# Side-chain swaps in a minibinder for a SURP motif-containing protein

The target was U2 snRNP-associated SURP motif-containing protein-like, from Bilateria.

Target sequence: TLCIALVKVVIPTERPLLQLIHRMIEFVVREGPMFEAMIMNREINNPMFRFLFENQSPAHVYYRWRLYSILQGETPTRWRTDEFRMFKNGSWWRPPPINPYLQGMPEELAPQVEHHIPKKGQLSE

Starting binder: MIDEELEEFAKSSKFYKKAFKKYAKVFRKFKSVEEIKEFLEEAKKEASKEDDEESKLLIEFLNVMEFILNNGDIKLEYFRSLLDESEEEDN

In silico complex, binder last:
Amino acid sequence: TLCIALVKVVIPTERPLLQLIHRMIEFVVREGPMFEAMIMNREINNPMFRFLFENQSPAHVYYRWRLYSILQGETPTRWRTDEFRMFKNGSWWRPPPINPYLQGMPEELAPQVEHHIPKKGQLSE
Amino acid sequence: MIDEELEEFAKSSKFYKKAFKKYAKVFRKFKSVEEIKEFLEEAKKEASKEDDEESKLLIEFLNVMEFILNNGDIKLEYFRSLLDESEEEDN
């Protein structure tokens, strides 16, 4: 039986959550992947960080995708939109569309991540 | 406020990086989740023999690894990719 798992990425609309997710990614990129693990251990009962624990929630899916995207050198405003596999033999992922005309979205909530992102090369050198 | 909380967590980050690199080779060599969980329990028992801050951080790290193993969807695959990178890189 074929695995047909497809993870559809949807950008959260709740601005405080989106801001927290983006700040969390900035710190994970800066400090390395174990920073995430440390937060999970220390904040397991904190609702503010619940998105790290609810693996099936849209917020968790977005967090995971955006972190991967930034580590691959994509930016908060430009990323691949074709479906891809994030991990060898893993699920297919469908990124959110990039459509500034349909969103009508200027940079009013411009992510703060772009100017703090180290590239993935820091981890693979 | 959020920045201050995250910066405070970042102070422990170096220890967690060291611990993860140390245990990455262990995770790669086990053939089942149960073997890893048994190893984690033994490592926690050894760490519990001391009462210093480093031992407390190690126990915290080991609990996080156990949590990840129990929730092995996207997170397990992410951490396994880090095992591959950690083995090739020592920075």

All structures here were predicted, and every verdict on binding was computed from them, not measured.

## 1. Y78R/L82M

My guess from the models was that Y78R/L82M left binding unchanged. Both helix 4 positions lost contact with target P33, and the new arginine lay near target R64, another positive charge. These apparent drawbacks cost little, but the starting binder remained the working design.

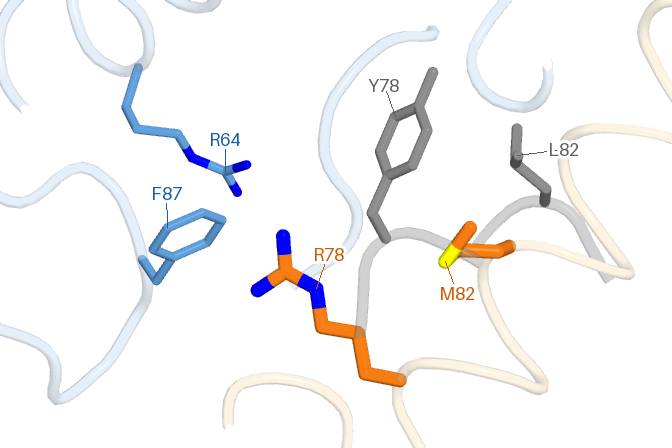
Y78R/L82M with target R64 and F87; in close-ups, old side chains are gray, new ones orange and target residues blue. These views use one predicted model apiece and draw its polar contacts as dashes; some don't hold up in repeat predictions, and the text doesn't count them.

## 2. Y16K/Y78P

Following Y16K/Y78P, predicted binding was worse than the working design's. Y16, in helix 1, had rested against target M38, and Y78 against target P33, but the mutant could not be placed reliably. Burying a charge or disrupting a helix with proline might explain this. Both swaps were dropped.

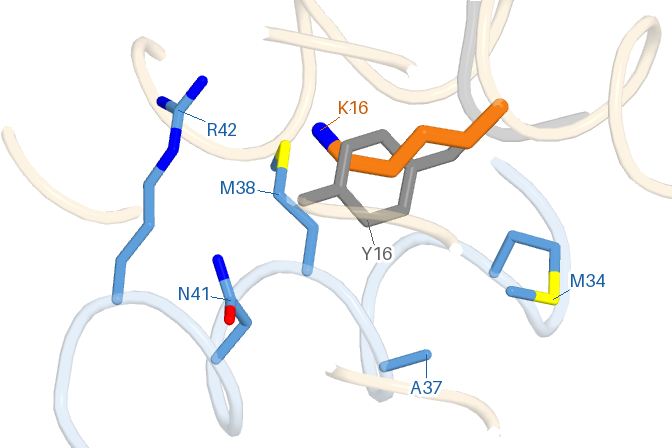
Y16K laid onto the earlier pose, with target M34, A37, M38, N41 and R42.

## 3. N71L

Once N71L was made, the modelled grip was about as tight as before. This loop position went from grazing target N55 to grazing target M40, probably too little contact for a greasier side chain to help. The swap was not kept.

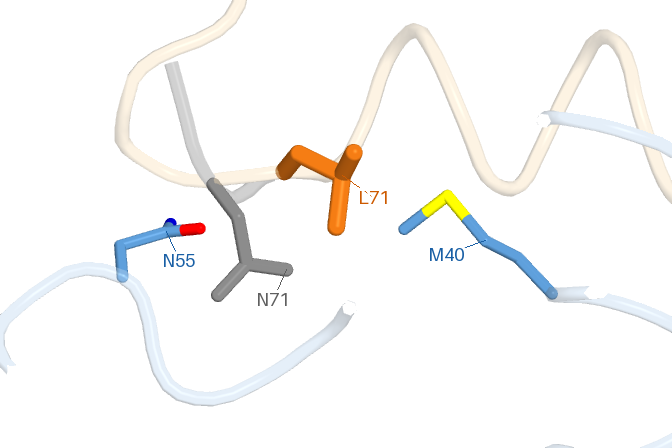
N71L with target M40 and N55.

## 4. L6F

The L6F mutant outperformed the working design in predicted binding. In helix 1, leucine had nestled among target R23, M24, F27, F35 and F49. Phenylalanine kept them all and reached target L20, although binder I2 lost target M48. The larger ring probably filled this aromatic-rich pocket better. This became the working design.

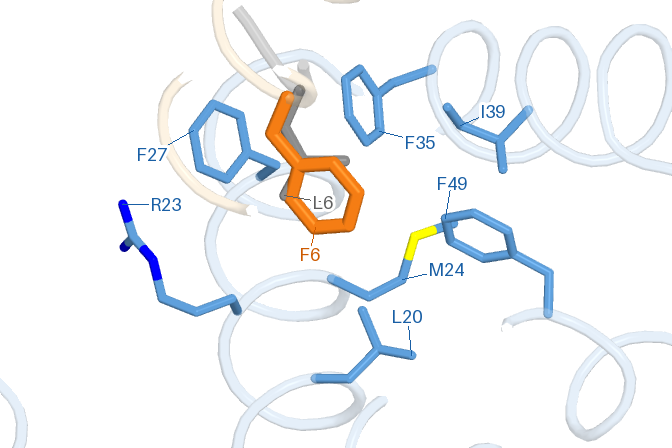
L6F among target L20, R23, M24, F27, F35, I39 and F49.

## 5. I2N/E60D

I2N/E60D, I guessed from the models, made no difference to binding. Near the start of helix 1, asparagine gave up target L20 and only brushed target R23. In helix 3, the shorter acid lost a hydrogen bond to target N41 but kept the salt bridge to target R42. Neither was retained.

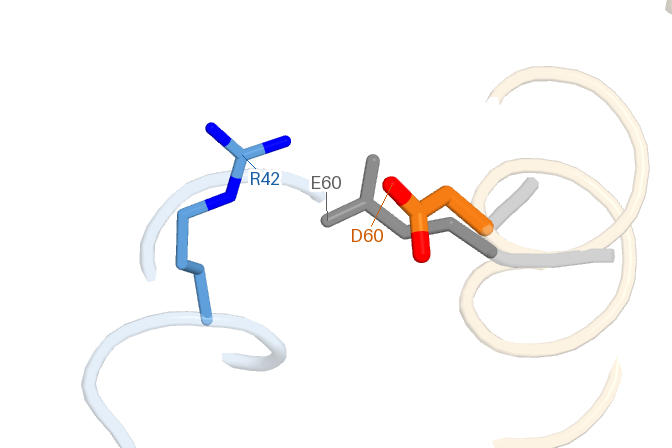
E60D with target R42.

## 6. V64S

After V64S, the target was predicted to be bound equally well. This helix 3 position kept target A37 but lost target N41, while binder N71 gained a backbone hydrogen bond to target N55. Valine seemed dispensable, but stayed in the working design.

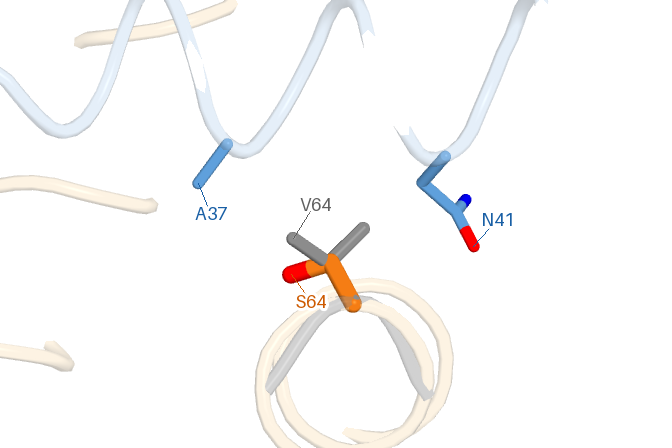
V64S with target A37 and N41.

## 7. F9R/I74Y

With F9R/I74Y in place, the computed grip was much the same. In helix 1, arginine lost target F35 and E43 and neighbored the positive target R42. Its long hydrocarbon stem may have compensated by still covering target M38 and I39. Position 74, in helix 4, made only glancing contacts either way. Neither swap advanced.

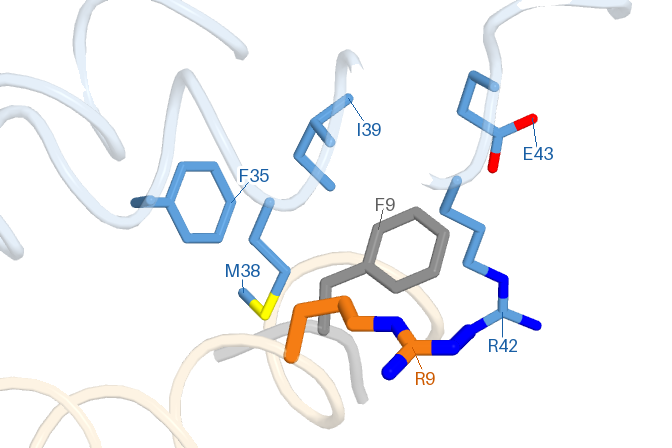
F9R with target F35, M38, I39, R42 and E43.

## 8. I2V/Y16M

The I2V/Y16M mutant bound better than the working design in the predictions. Position 2 still touched target L20, position 16 still touched target M34 and M38, and binder Y78 picked up target P33. Flexible methionine may suit that greasy patch, but the contacts did not clearly explain the gain. Both swaps were carried forward.

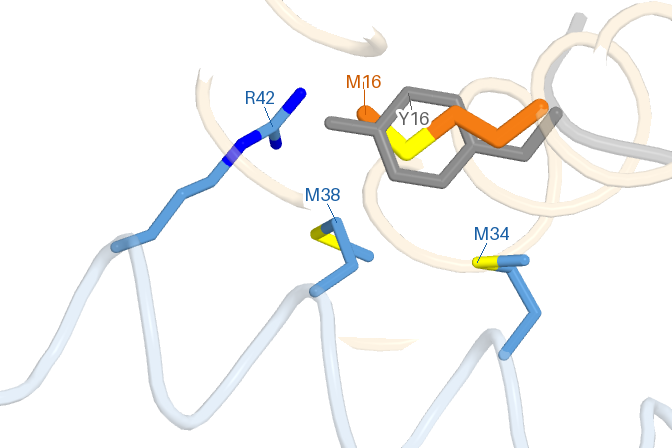
Y16M with target M34, M38 and R42.

## 9. D3P/E85K

My guess for D3P/E85K was no change in modelled binding. Early in helix 1, proline traded a salt bridge to target R23 for a backbone hydrogen bond to it and packing against target L20 and R23, perhaps an even exchange. In helix 4, lysine lost a faint contact with target P33. The working design stood.

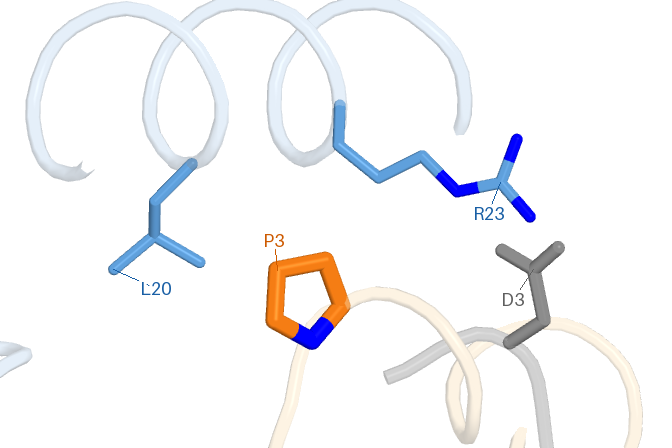
D3P with target L20 and R23.

## 10. F6K/Y78F

Following F6K/Y78F, predicted binding was far worse. Lysine abandoned the hydrophobic pocket and put a positive charge near target R23. F78, lacking tyrosine's hydroxyl, lost hydrogen bonds to the backbone of target P33 and M34, along with its packing. The binder shifted, breaking its salt bridges to target R23 and R30. I suspected mainly the emptied pocket, though neither swap was tested alone. Both were discarded.

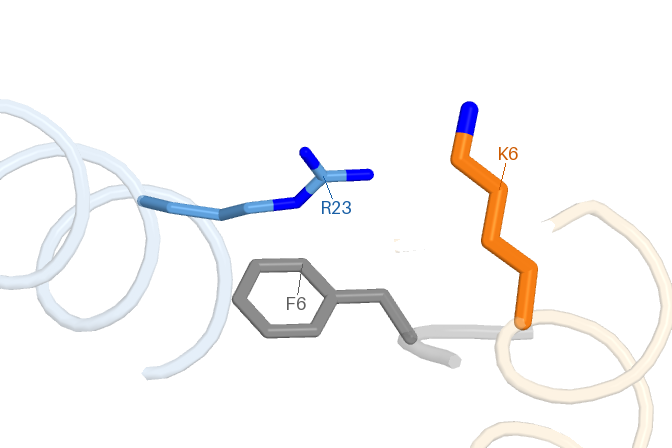
F6K with target R23.

## 11. F9L/K17R

Once F9L/K17R was made, the binder was expected to grip more tightly. Leucine kept target F35, M38, I39 and R42, losing only the acidic target E43. Farther along helix 1, arginine lost target M34 but preserved a hydrogen bond to the backbone of target E31 and added a salt bridge to its side chain. Either swap could have helped, and both joined the working design.

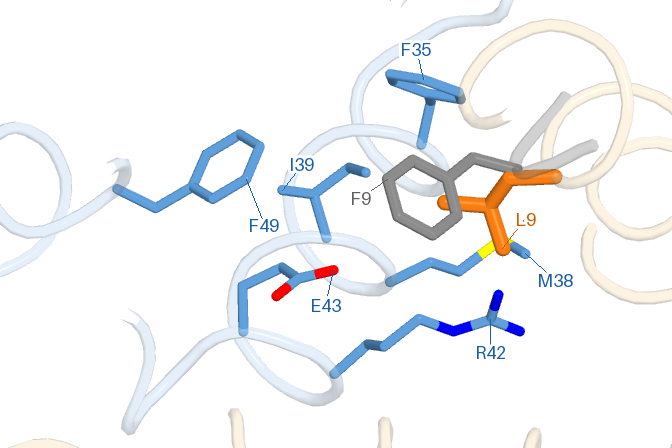
F9L with target F35, M38, I39, R42, E43 and F49.

## 12. S12K/Y78I

The S12K/Y78I mutant surpassed the working design in computed binding. Y78 had by then lost any consistent contact, whereas isoleucine settled against target P33 and E36, and binder K75 reached target M40. This packing may have outweighed the placement of K12, in helix 1, near the similarly charged target R42. Both swaps were kept.

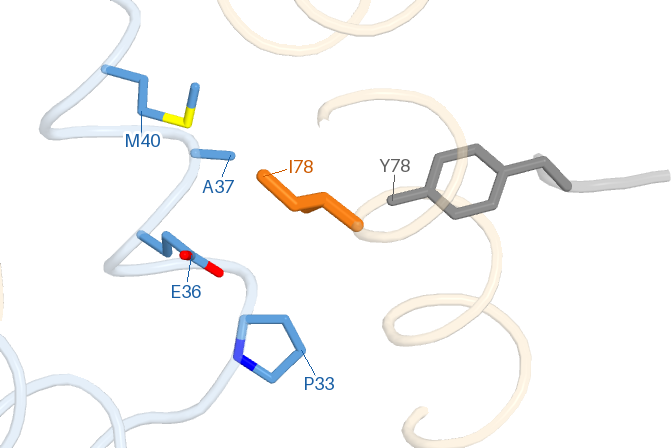
Y78I with target P33, E36, A37 and M40.

## 13. E5D/M65I

I guessed from the predictions that E5D/M65I left binding where it was. In helix 1, aspartate replaced an unfavorable approach to target E43 with a salt bridge to target R42. In helix 3, isoleucine loosened the contact with target M34. Gain and loss may have cancelled, and neither was adopted.

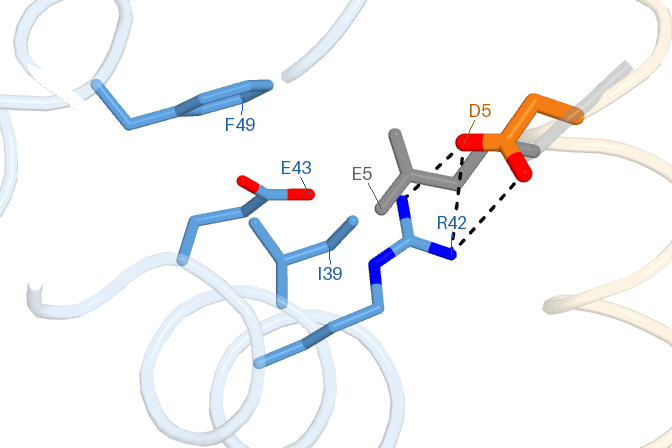
E5D with target I39, R42, E43 and F49.

## 14. F6L/E8Q

After F6L/E8Q, the target was bound less well in the models. Leucine retained target F27, F35 and I39 but no longer reached target R23, M24 or F49. Nearby, glutamine gave up only a marginal contact with target R42. Together with mutant 4, this pointed to an underfilled pocket. The pair was rejected.

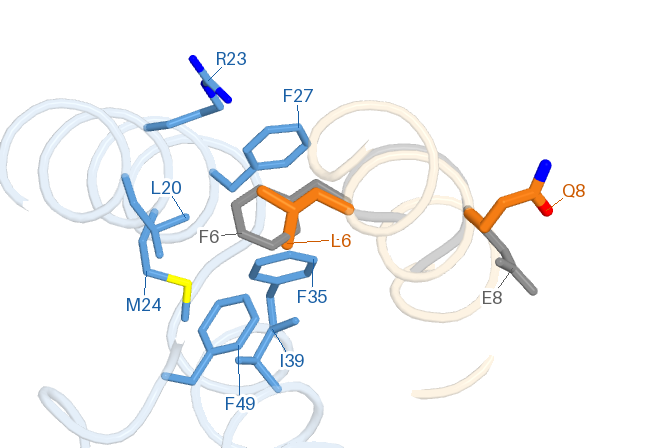
F6L/E8Q with target L20, R23, M24, F27, F35, I39 and F49.

## 15. F67A

With F67A made, the predicted grip loosened. The helix 3 ring had spanned target M40, N41 and I44, while alanine reached only N41. Losing that hydrophobic cover probably caused the decline, so phenylalanine stayed.

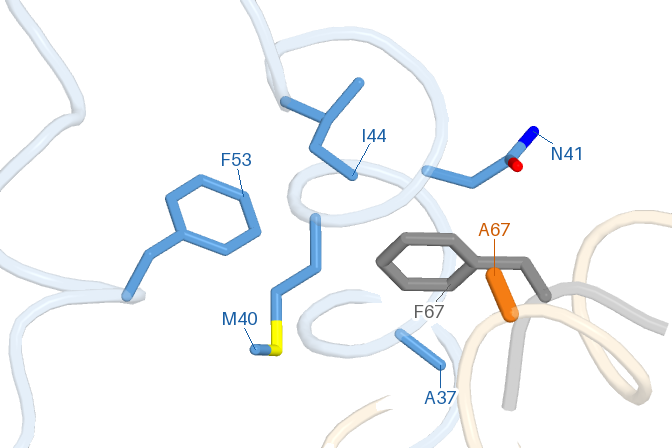
F67A with target A37, M40, N41, I44 and F53.

## 16. V64L/I78V

The V64L/I78V mutant paralleled the working design in modelled binding. Leucine touched the same target A37, M38 and N41 as valine had, so its extra bulk seemed to add nothing. V78 held target P33 but lost target E36. The working design was unchanged.

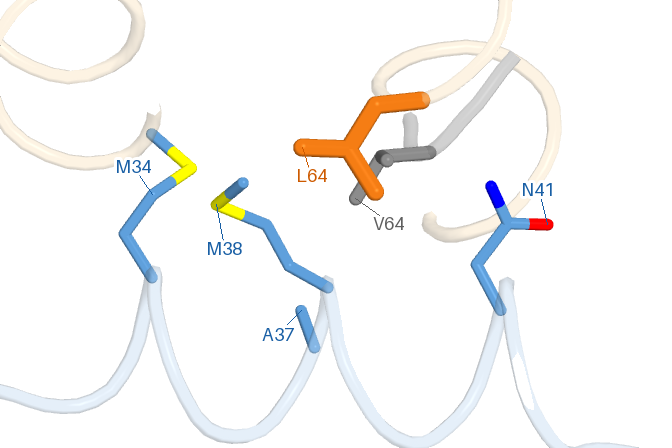
V64L with target M34, A37, M38 and N41.

## 17. E85Q

My guess was that E85Q left computed binding unaltered. Glutamate had leaned on target P33, and glutamine merely skimmed it. As with lysine earlier, this charge seemed unimportant. The swap was set aside.

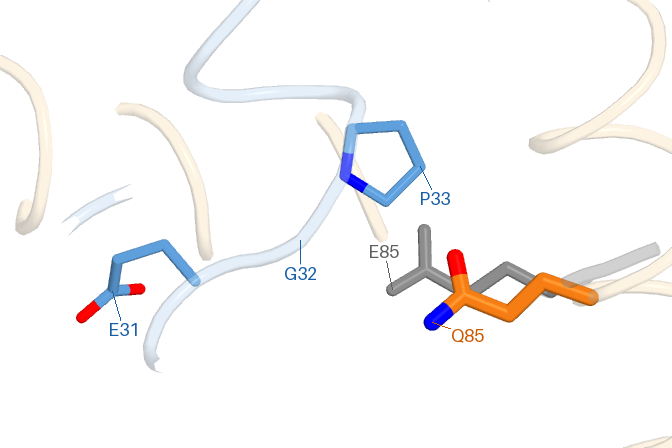
E85Q with target E31, G32 and P33.

## 18. K75M/L82I

Following K75M/L82I, the target was predicted to be bound better. In helix 4, methionine kept target M40 and added target A37, nonpolar neighbors that plausibly prefer an uncharged partner. Position 82 still met target P33 and M34, while binder I74 gained target F53 and binder E77 gained target F87. Credit could not be divided between the swaps, and both were kept.

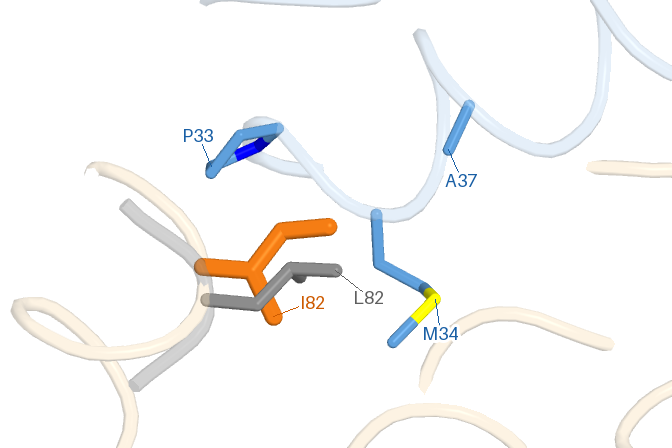
L82I with target P33, M34 and A37.

## What the predictions favored

Mutant 18 was the best overall, with a confidently modelled interface and far better predicted binding than the start. It carried I2V/L6F/F9L/S12K/Y16M/K17R/K75M/Y78I/L82I.

Final binder: MVDEEFEELAKKSKFMRKAFKKYAKVFRKFKSVEEIKEFLEEAKKEASKEDDEESKLLIEFLNVMEFILNNGDIMLEIFRSILDESEEEDN

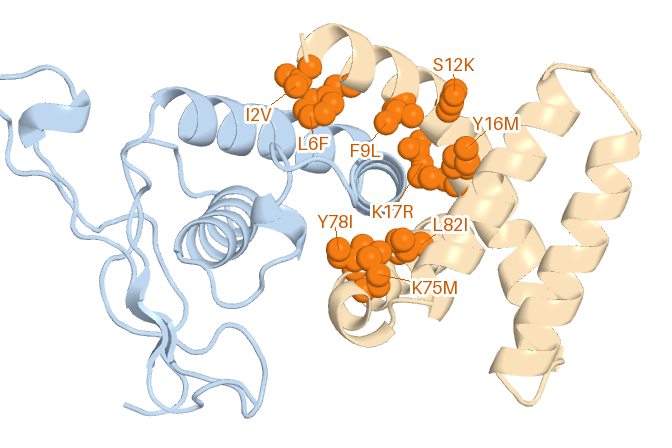
The final complex, with the target pale blue, the binder pale orange and changed side chains as orange spheres.

The predictions favored large hydrophobic side chains at two sites, each supported by a single swap. Binder F6 filled the pocket around target M24, F27, F35 and F49, and binder F67 covered target M40 and I44.

They also favored aliphatic side chains along target P33 to M40, supplied by binder L9, M16, M75, I78 and I82, though each arrived with a second swap. At the polar rim, binder D3, E7 and R17 paired with target R23, R30 and E31, respectively, although D3 proved replaceable. Binder positions 64, 71 and 85 tolerated every swap tried.

The models argued against shrinking binder positions 6 or 67 and, less certainly because they came in pairs, against lysine at 6 or 16 and proline at 78.